Mutating a nanobody against a C40 family peptidase

The target is a C40 family peptidase from Streptosporangiaceae: MTASAGAVAMQATAADAATVTTAQSSSKLSKVAKQRIKAHTAVSVAKKQVGDPYRWGASGPGAFDCSGLVMYAWRKAGVKLPRIAASQFRSVKKKISWKNLKPGDLMFFSGLGHVGMYVGHGNMIHSPHSGARVRIDKLSGYRKAAFVGAVRPGA

The starting nanobody, numbered sequentially rather than by an antibody scheme, is: QVQLQESGGGLVQAGGSLRLSCAASGRTFSSDDFGWFRQAPGKEREFVAAVEGRTGPTYYADSVKGRFTISRDNAKNTVFLQMNSLKPEDTAVYYCAGKSMISFASQPLGEVYWGKGTQVTVSS

Here is the predicted structure of the unmutated complex.
């Protein structure tokens, strides 16, 4: 019942209701569920920016560089990220391997020079470079070879 | 590896001007984007200005618009930041940064490279 109630009211009802029994397990599941809600929000916000132009130094709305896009999206989910991609990697403590990626995770490439957001099904949303627009790209062997690591904000 | 060397920092009175230079070496300059970032003590590094590609366009943080101008001299592989009407809030270490495109099969991965920084101190 506790898990069902938490699942049904993932944000508001679960946060308002105190559970006493199995509180440690319920508290841990609640933290995971809350992080998933924030990640869903970040993914949804990022997807709404598809087609916006790349601009180095931009963090929205209307234009983004790589780290600006993910910062904007996660800020809308209530999680602050640093401005620079390398700082984003270093500051988020929950590190994630390639095989454990979940939607909302930030993926870093090329010596931390590039960051995108995993959106599931082997796809990443990002603002890739000057002359391009925010888009969703299929993760390829070149991206796996260039992968440095991933992090899970809000975890 | 590309190396960036900043110069032109120093101490200046409020209302004064400085011109920062960033000499780039190590590879083709004209295709990369360049920018300036700054970091004040106890703060995160923040964007100041950028010039995209050989000829622009240029972009500026709101806090410096109208006071700072980024430019590049492609013949000399040098990027400049002209800083006018300086304020104590502009006090920071200023970093030049470049962004190259490493491209295979139309799936480019950017690489950002940084200079070591130059101190700008604006006294009141």
């Amino acid at each position: 019942m506790t898990a069902s109630a938490g699942a049904v009211a993932m944000q508001a009802t679960a946060a308002d209701a105190a559970t006493v029994t199995t509180a440690q397990s319920s508290s841990k599941l609640s933290k995971v569920a809350k992080q998933r809600i924030k990640a869903h929000t970040a993914v949804s916000v990022a997807k709404k920016q598809v087609g916006d132009p790349y601009r180095w130094g931009a963090s929205g709305p209307g234009a983004f560089d790589c780290s600006g896009l993910v910062m904007y999206a996660w800020r809308k989910a209530g999680v602050k990220l640093p401005r620079i991609a390398a700082s984003q990697f270093r500051s988020v403590k929950k590190k994630i391997s390639w095989k454990n990626l979940k939607p909302g995770d930030l993926m870093f490439f090329s010596g931390l020079g590039h960051v995108g957001m995993y959106v599931g099904h082997g796809n990443m949303i990002h603002s890739p470079h000057s002359g391009a627009r925010v888009r969703i790209d299929k993760l390829s062997g070149y991206r796996k070879a260039a992968f440095v690591g991933a992090v899970r904000p809000g975890a | 590896q590309v190396q960036l060397q900043e110069s032109g920092g120093g101490l200046v009175q409020a209302g004064g001007s400085l011109r920062l230079s960033c000499a780039a070496s190590g590879r083709t300059f004209s295709s990369d984007d360049f920018g300036w970032f700054r970091q004040a003590p106890g703060k995160e590094r923040e964007f100041v200005a950028a010039v995209e590609g050989r000829t622009g366009p240029t972009y500026y943080a709101d806090s410096v618009k109208g006071r700072f101008t980024i430019s590049r001299d492609n013949a000399k592989n040098t990027v400049f930041l002209q800083m006018n009407s300086l304020k104590p809030e502009d006090t920071a270490v200023y970093y030049c940064a470049g962004k190259s495109m490493i491209s295979f099969a139309s799936q480019p991965l950017g690489e950002v490279y940084w200079g070591k920084g130059t101190q700008v101190t604006v006294s009141s």

Every structure and binding outcome here comes from computation, not from experiment.

What happens when the nanobody takes two mutations, Ala50 to Asp in CDR2 and Gln107 to Phe in CDR3? Ala50 grazes the target's Trp56, and Gln107 rests against its Arg143. The mutant is a far poorer predicted binder, with no reliable placement on the target. Either mutation could be responsible.

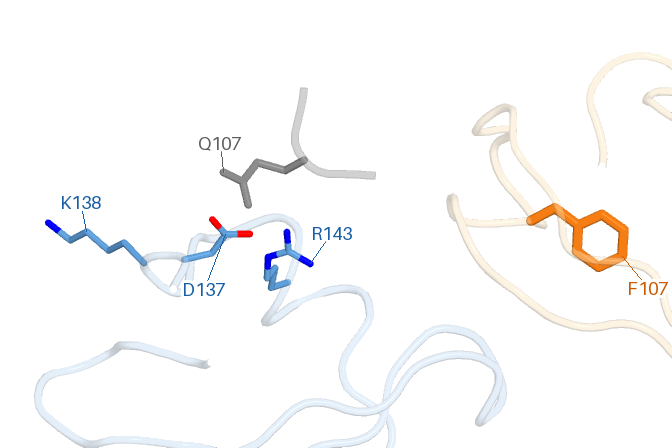
Gln107 to Phe, overlaid on the parent's pose near Asp137, Lys138 and Arg143, with the old side chain gray, the new one orange and target residues blue. The close-ups each come from a single predicted structure, whose polar contacts are dashed; the text counts only contacts that most of the models share.

How does Ala50 to Tyr fare alone, putting an aromatic ring where a methyl group brushes the target's Trp56? It makes a much poorer predicted binder. No convincing complex forms in the model, which suggests that the ring has too little room.

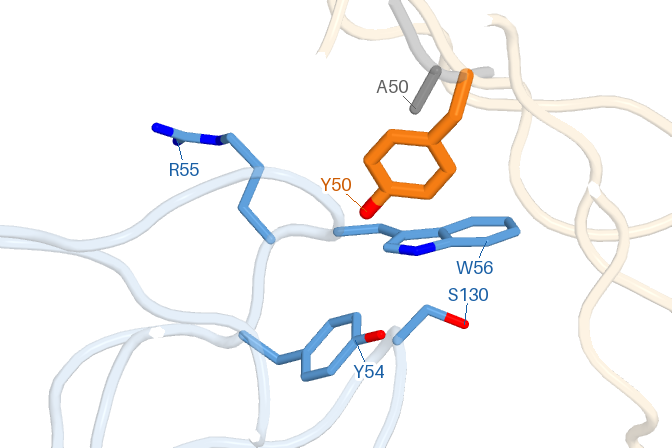
Ala50 to Tyr, with target residues Tyr54, Arg55, Trp56 and Ser130.

What about a smaller step at that same light contact with Trp56, Ala50 to Val? This mutant is a poorer predicted binder. Valine does pack against Trp56, but the nanobody's Phe47 loses its contact with that ring, and its Lys99 loses a hydrogen bond to the target's Tyr54. Even modest bulk seems to unsettle the neighbors.

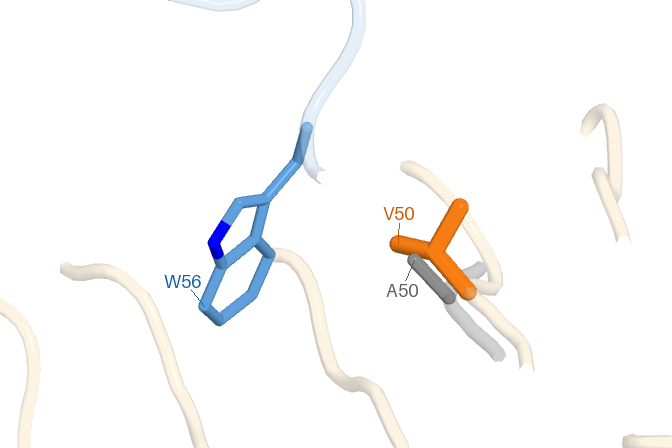
Ala50 to Val beside the target's Trp56.

In CDR3, Ala97 also lies against the target's Trp56, so what does Ala97 to Met do? The result is a far poorer predicted binder that cannot be placed with confidence. Methionine is flexible and hydrophobic, but probably too long for this space.

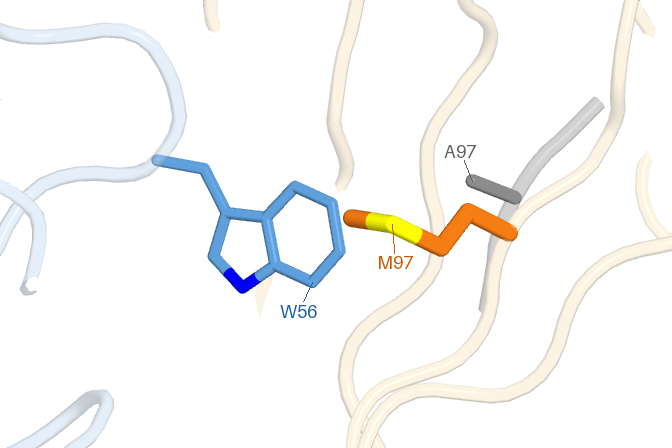
Ala97 to Met beside the target's Trp56.

What follows from Phe34 to Gly together with Gly35 to Arg, at CDR1 positions that only skim the target's Trp56? Predicted binding is much poorer, and the model finds no dependable pose. Removing phenylalanine may weaken the nanobody's core, while arginine may crowd the tryptophan, but the effects cannot be separated.

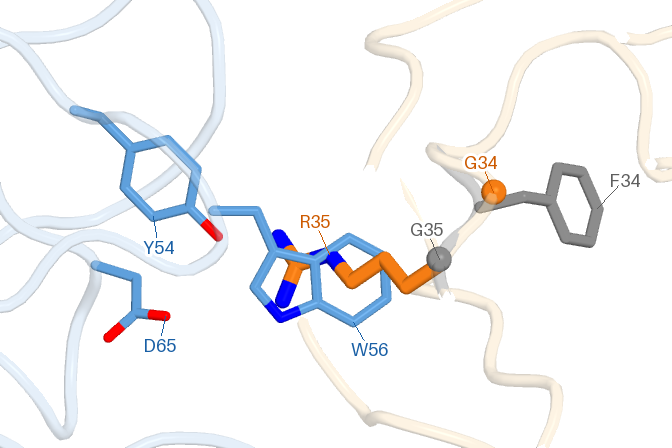
Phe34 to Gly and Gly35 to Arg, overlaid on the parent's pose near target residues Tyr54, Trp56 and Asp65.

Does a polar ring suit the spot where alanine grazes the target's Trp56, as in Ala50 to His? This too is a far poorer predicted binder, without a trustworthy pose. Valine, tyrosine and histidine differ chemically, so size is their likely shared problem. The starting nanobody remains the parent sequence.

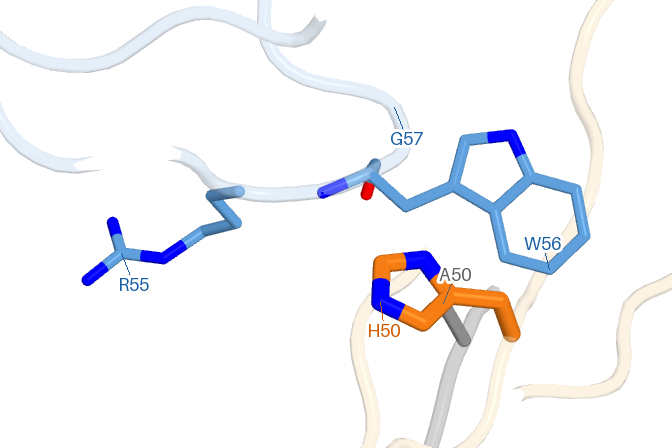
Ala50 to His, with target residues Arg55, Trp56 and Gly57.

What does Pro108 to Glu do in CDR3, where proline leans on the target's His129? It gives a better predicted binder and becomes the parent sequence. Glutamate keeps that packing, adds a hydrogen bond to His129 and forms a salt bridge with the target's Arg135, while its backbone hydrogen-bonds to Arg143. The nanobody's Lys99, Ile102 and Gln107 also gain contacts with target residues Tyr54, Tyr142 and Gly141, respectively. A negative charge appears to complement this basic patch.

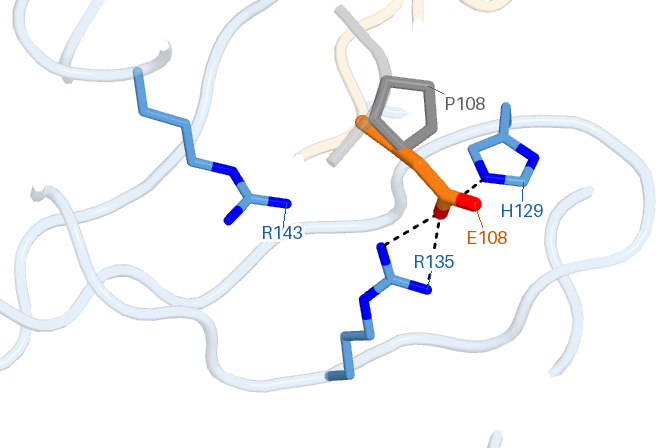
Pro108 to Glu, with target residues His129, Arg135 and Arg143.

How about more negative charge nearby, through Ala105 to Asp and Gln107 to Asp? In the new parent, Ala105 has no lasting target contact, while Gln107 hydrogen-bonds to the target backbone at Ser140, Tyr142 and Arg143 and lies against Gly141, Tyr142 and Arg143. The pair yields a much poorer predicted binder. Asp105 finds no steady partner. Asp107 gains a salt bridge with Arg143, but keeps backbone bonding and packing only at Tyr142, and the nanobody's Glu108 loses its bond to Arg143. Glutamine's amide can both donate and accept hydrogen bonds, which may matter more than charge here, though Asp105 could share the blame.

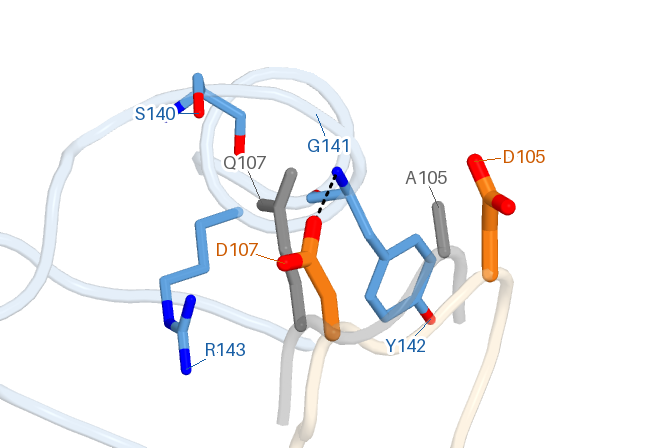
Ala105 to Asp and Gln107 to Asp, with target residues Ser140, Gly141, Tyr142 and Arg143.

What if CDR3 is stiffened by Gly110 to Pro, where glycine makes faint contact with the target's Ser110, Gly113, His114 and Pro128? The mutant is a better predicted binder, and the mutation is carried forward. Proline settles against His114 and Pro128, although the nanobody's Lys99 gives up its packing with the target's Tyr54. The ring plausibly fills spare space while steadying the loop.

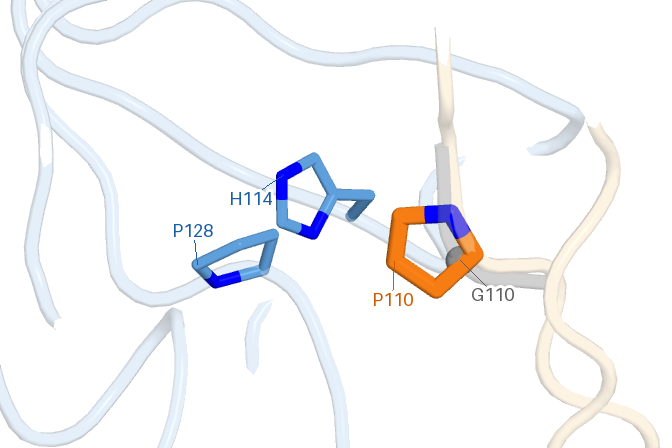
Gly110 to Pro, with target residues His114 and Pro128.

What comes of Asp33 to Ser in CDR1 with Tyr59 to Phe in CDR2? Asp33 touches the target's Trp56 and hydrogen-bonds to its Ser130, while Tyr59 lies along its Arg55. Together they make a poorer predicted binder. Both new residues keep the packing, but position 33 loses its hydrogen bond. That loss may be the cost, even though the nanobody's Glu52 gains bonds to Ser130 and the Trp56 backbone. An effect of Phe59 cannot be excluded.

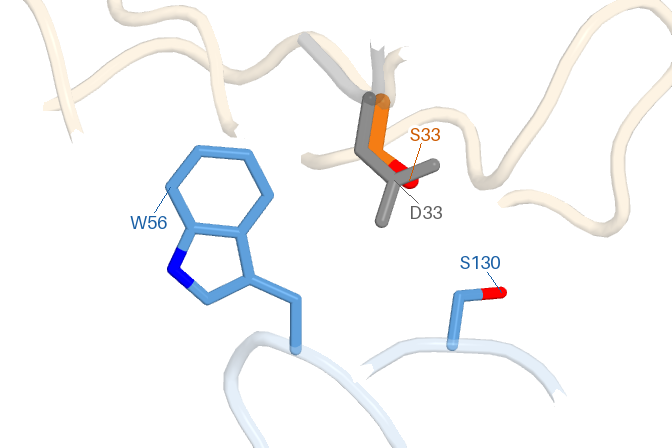
Asp33 to Ser, with target residues Trp56 and Ser130.

How does Gly98 to Lys play out, at a CDR3 position that just brushes the target's Trp56? Predicted binding is about the same, so the parent sequence stays. Lysine makes equally slight contact, perhaps because its side chain points away from the ring.

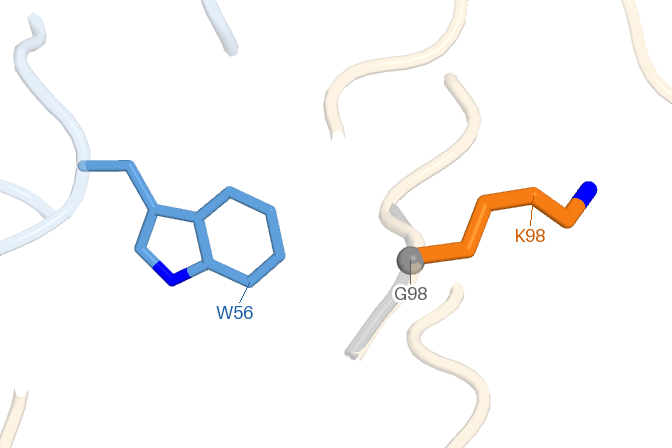
Gly98 to Lys near the target's Trp56.

What is the effect of Val112 to Ile in CDR3, where valine sits against the target's Gly113? The mutant is neither a better nor a poorer predicted binder, and it is not kept. Isoleucine reaches Trp56 as well as Gly113, and the nanobody's Glu52 gains a hydrogen bond to the Trp56 backbone. Added contacts evidently need not improve a prediction.

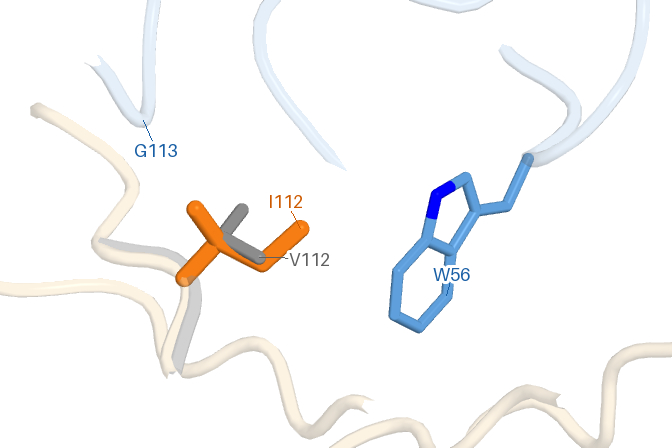
Val112 to Ile, with target residues Trp56 and Gly113.

And Gly98 to Ala, which adds only a methyl group where glycine skims the target's Trp56? Predicted binding is essentially unchanged, and glycine stays. Alanine hardly meets the ring either, consistent with a side chain that contributes little to the interface.

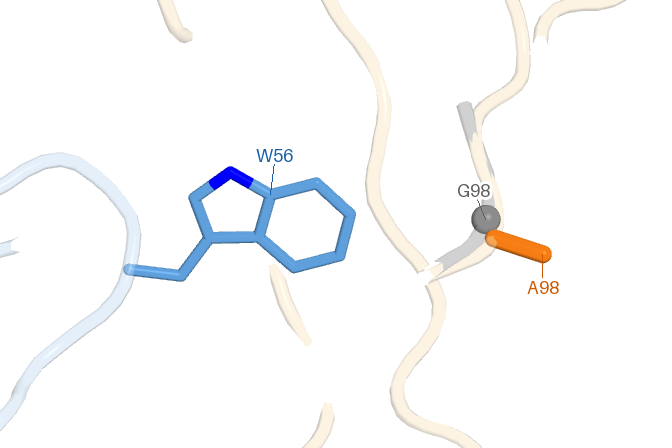
Gly98 to Ala near the target's Trp56.

What do Met101 to Val and Val112 to Leu do together, at CDR3 positions resting on the target's His129 and Gly113, respectively? They produce a better predicted binder, which becomes the parent sequence. Val101 still meets His129, and Leu112 touches both Gly113 and Trp56. Isoleucine reached the same residues without benefit, so the contacts alone do not explain the gain. Leucine's shape, the shorter side chain at 101, or both may fit more comfortably.

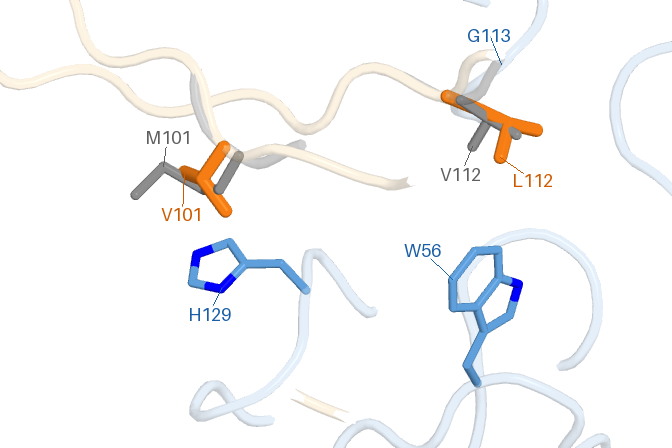
Met101 to Val and Val112 to Leu, with target residues Trp56, Gly113 and His129.

How does leucine fare in CDR1, as Gly35 to Leu, where glycine lightly touches the target's Trp56? This mutant is a far poorer predicted binder and has no reliable pose. As with the earlier arginine, a large side chain here probably takes space the tryptophan needs.

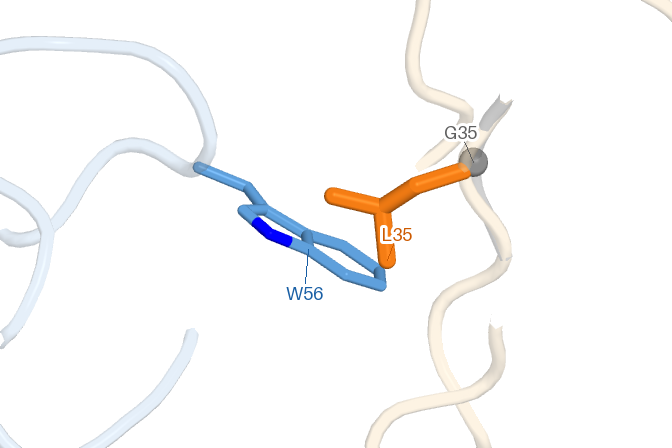
Gly35 to Leu, overlaid on the parent's pose beside the target's Trp56.

What if two charged residues turn hydrophobic, with Glu52 to Leu in CDR2 and Lys99 to Val in CDR3? Glu52 hydrogen-bonds to the target's Trp56 backbone and touches Ser130, while Lys99 hydrogen-bonds to the target's Tyr54 and lies against Trp56. A much poorer predicted binder results. Both new side chains contact Trp56, but neither can form hydrogen bonds. At least one of the lost polar interactions is likely important.

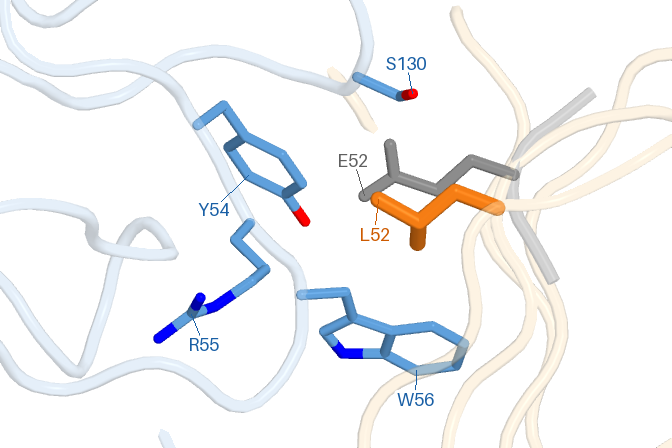
Glu52 to Leu, with target residues Tyr54, Arg55, Trp56 and Ser130.

What does Asp33 to Trp bring, replacing a residue that touches the target's Trp56 and hydrogen-bonds to Ser130? Predicted binding is far poorer, with no credible arrangement of the complex. The bulky ring may not fit, and like serine it removes a carboxylate that seems well suited to Ser130.

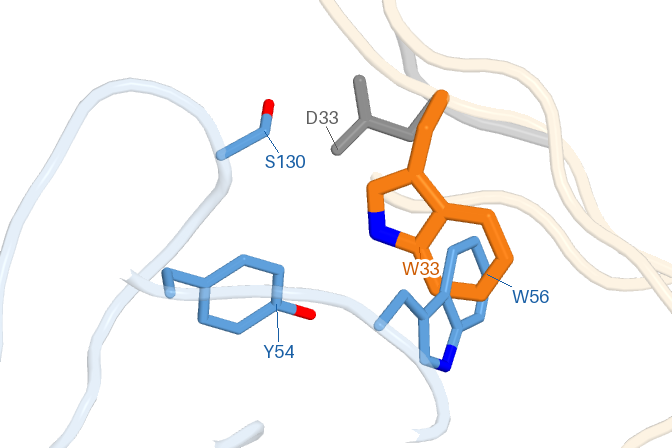
Asp33 to Trp, overlaid on the parent's pose near target residues Tyr54, Trp56 and Ser130.

The best design overall carries Met101 to Val, Pro108 to Glu, Gly110 to Pro and Val112 to Leu, all in CDR3. It is a far better predicted binder than the starting nanobody, with a confidently modelled interface.

Its sequence is: QVQLQESGGGLVQAGGSLRLSCAASGRTFSSDDFGWFRQAPGKEREFVAAVEGRTGPTYYADSVKGRFTISRDNAKNTVFLQMNSLKPEDTAVYYCAGKSVISFASQELPELYWGKGTQVTVSS

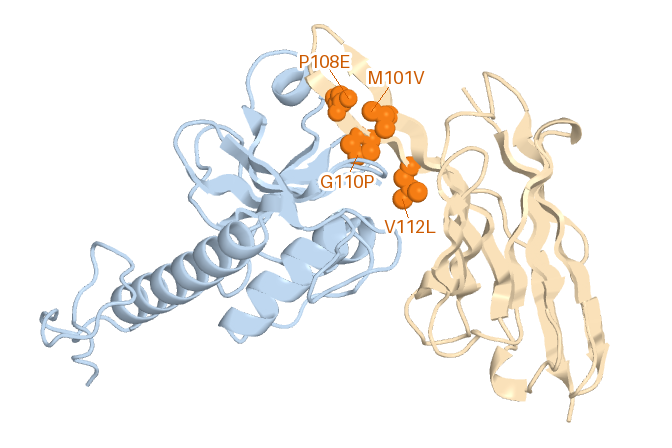
The final complex, with the target pale blue, the nanobody pale orange and the mutated side chains as orange spheres.

The predictions favor a binder that surrounds the target's Trp56 without crowding it. The nanobody's framework residues Phe37 and Phe47 supply aromatic packing, while Gly35, Ala50 and Ala97 are best left small. Around that site, the favored designs keep hydrogen-bonding side chains: Asp33 for the target's Ser130, Glu52 for its Trp56 backbone and Lys99 for its Tyr54.

In CDR3, the predictions favor glutamine at 107 along the target backbone, glutamate at 108 facing His129 and Arg135, and proline at 110 against His114. The nanobody's Phe104 and Leu109 cover the target's Tyr142, and hydrophobic Val101 and Leu112 are favored as a pair. What they discourage is added bulk close around Trp56, and trading established hydrogen bonds for hydrophobic contact or extra charge.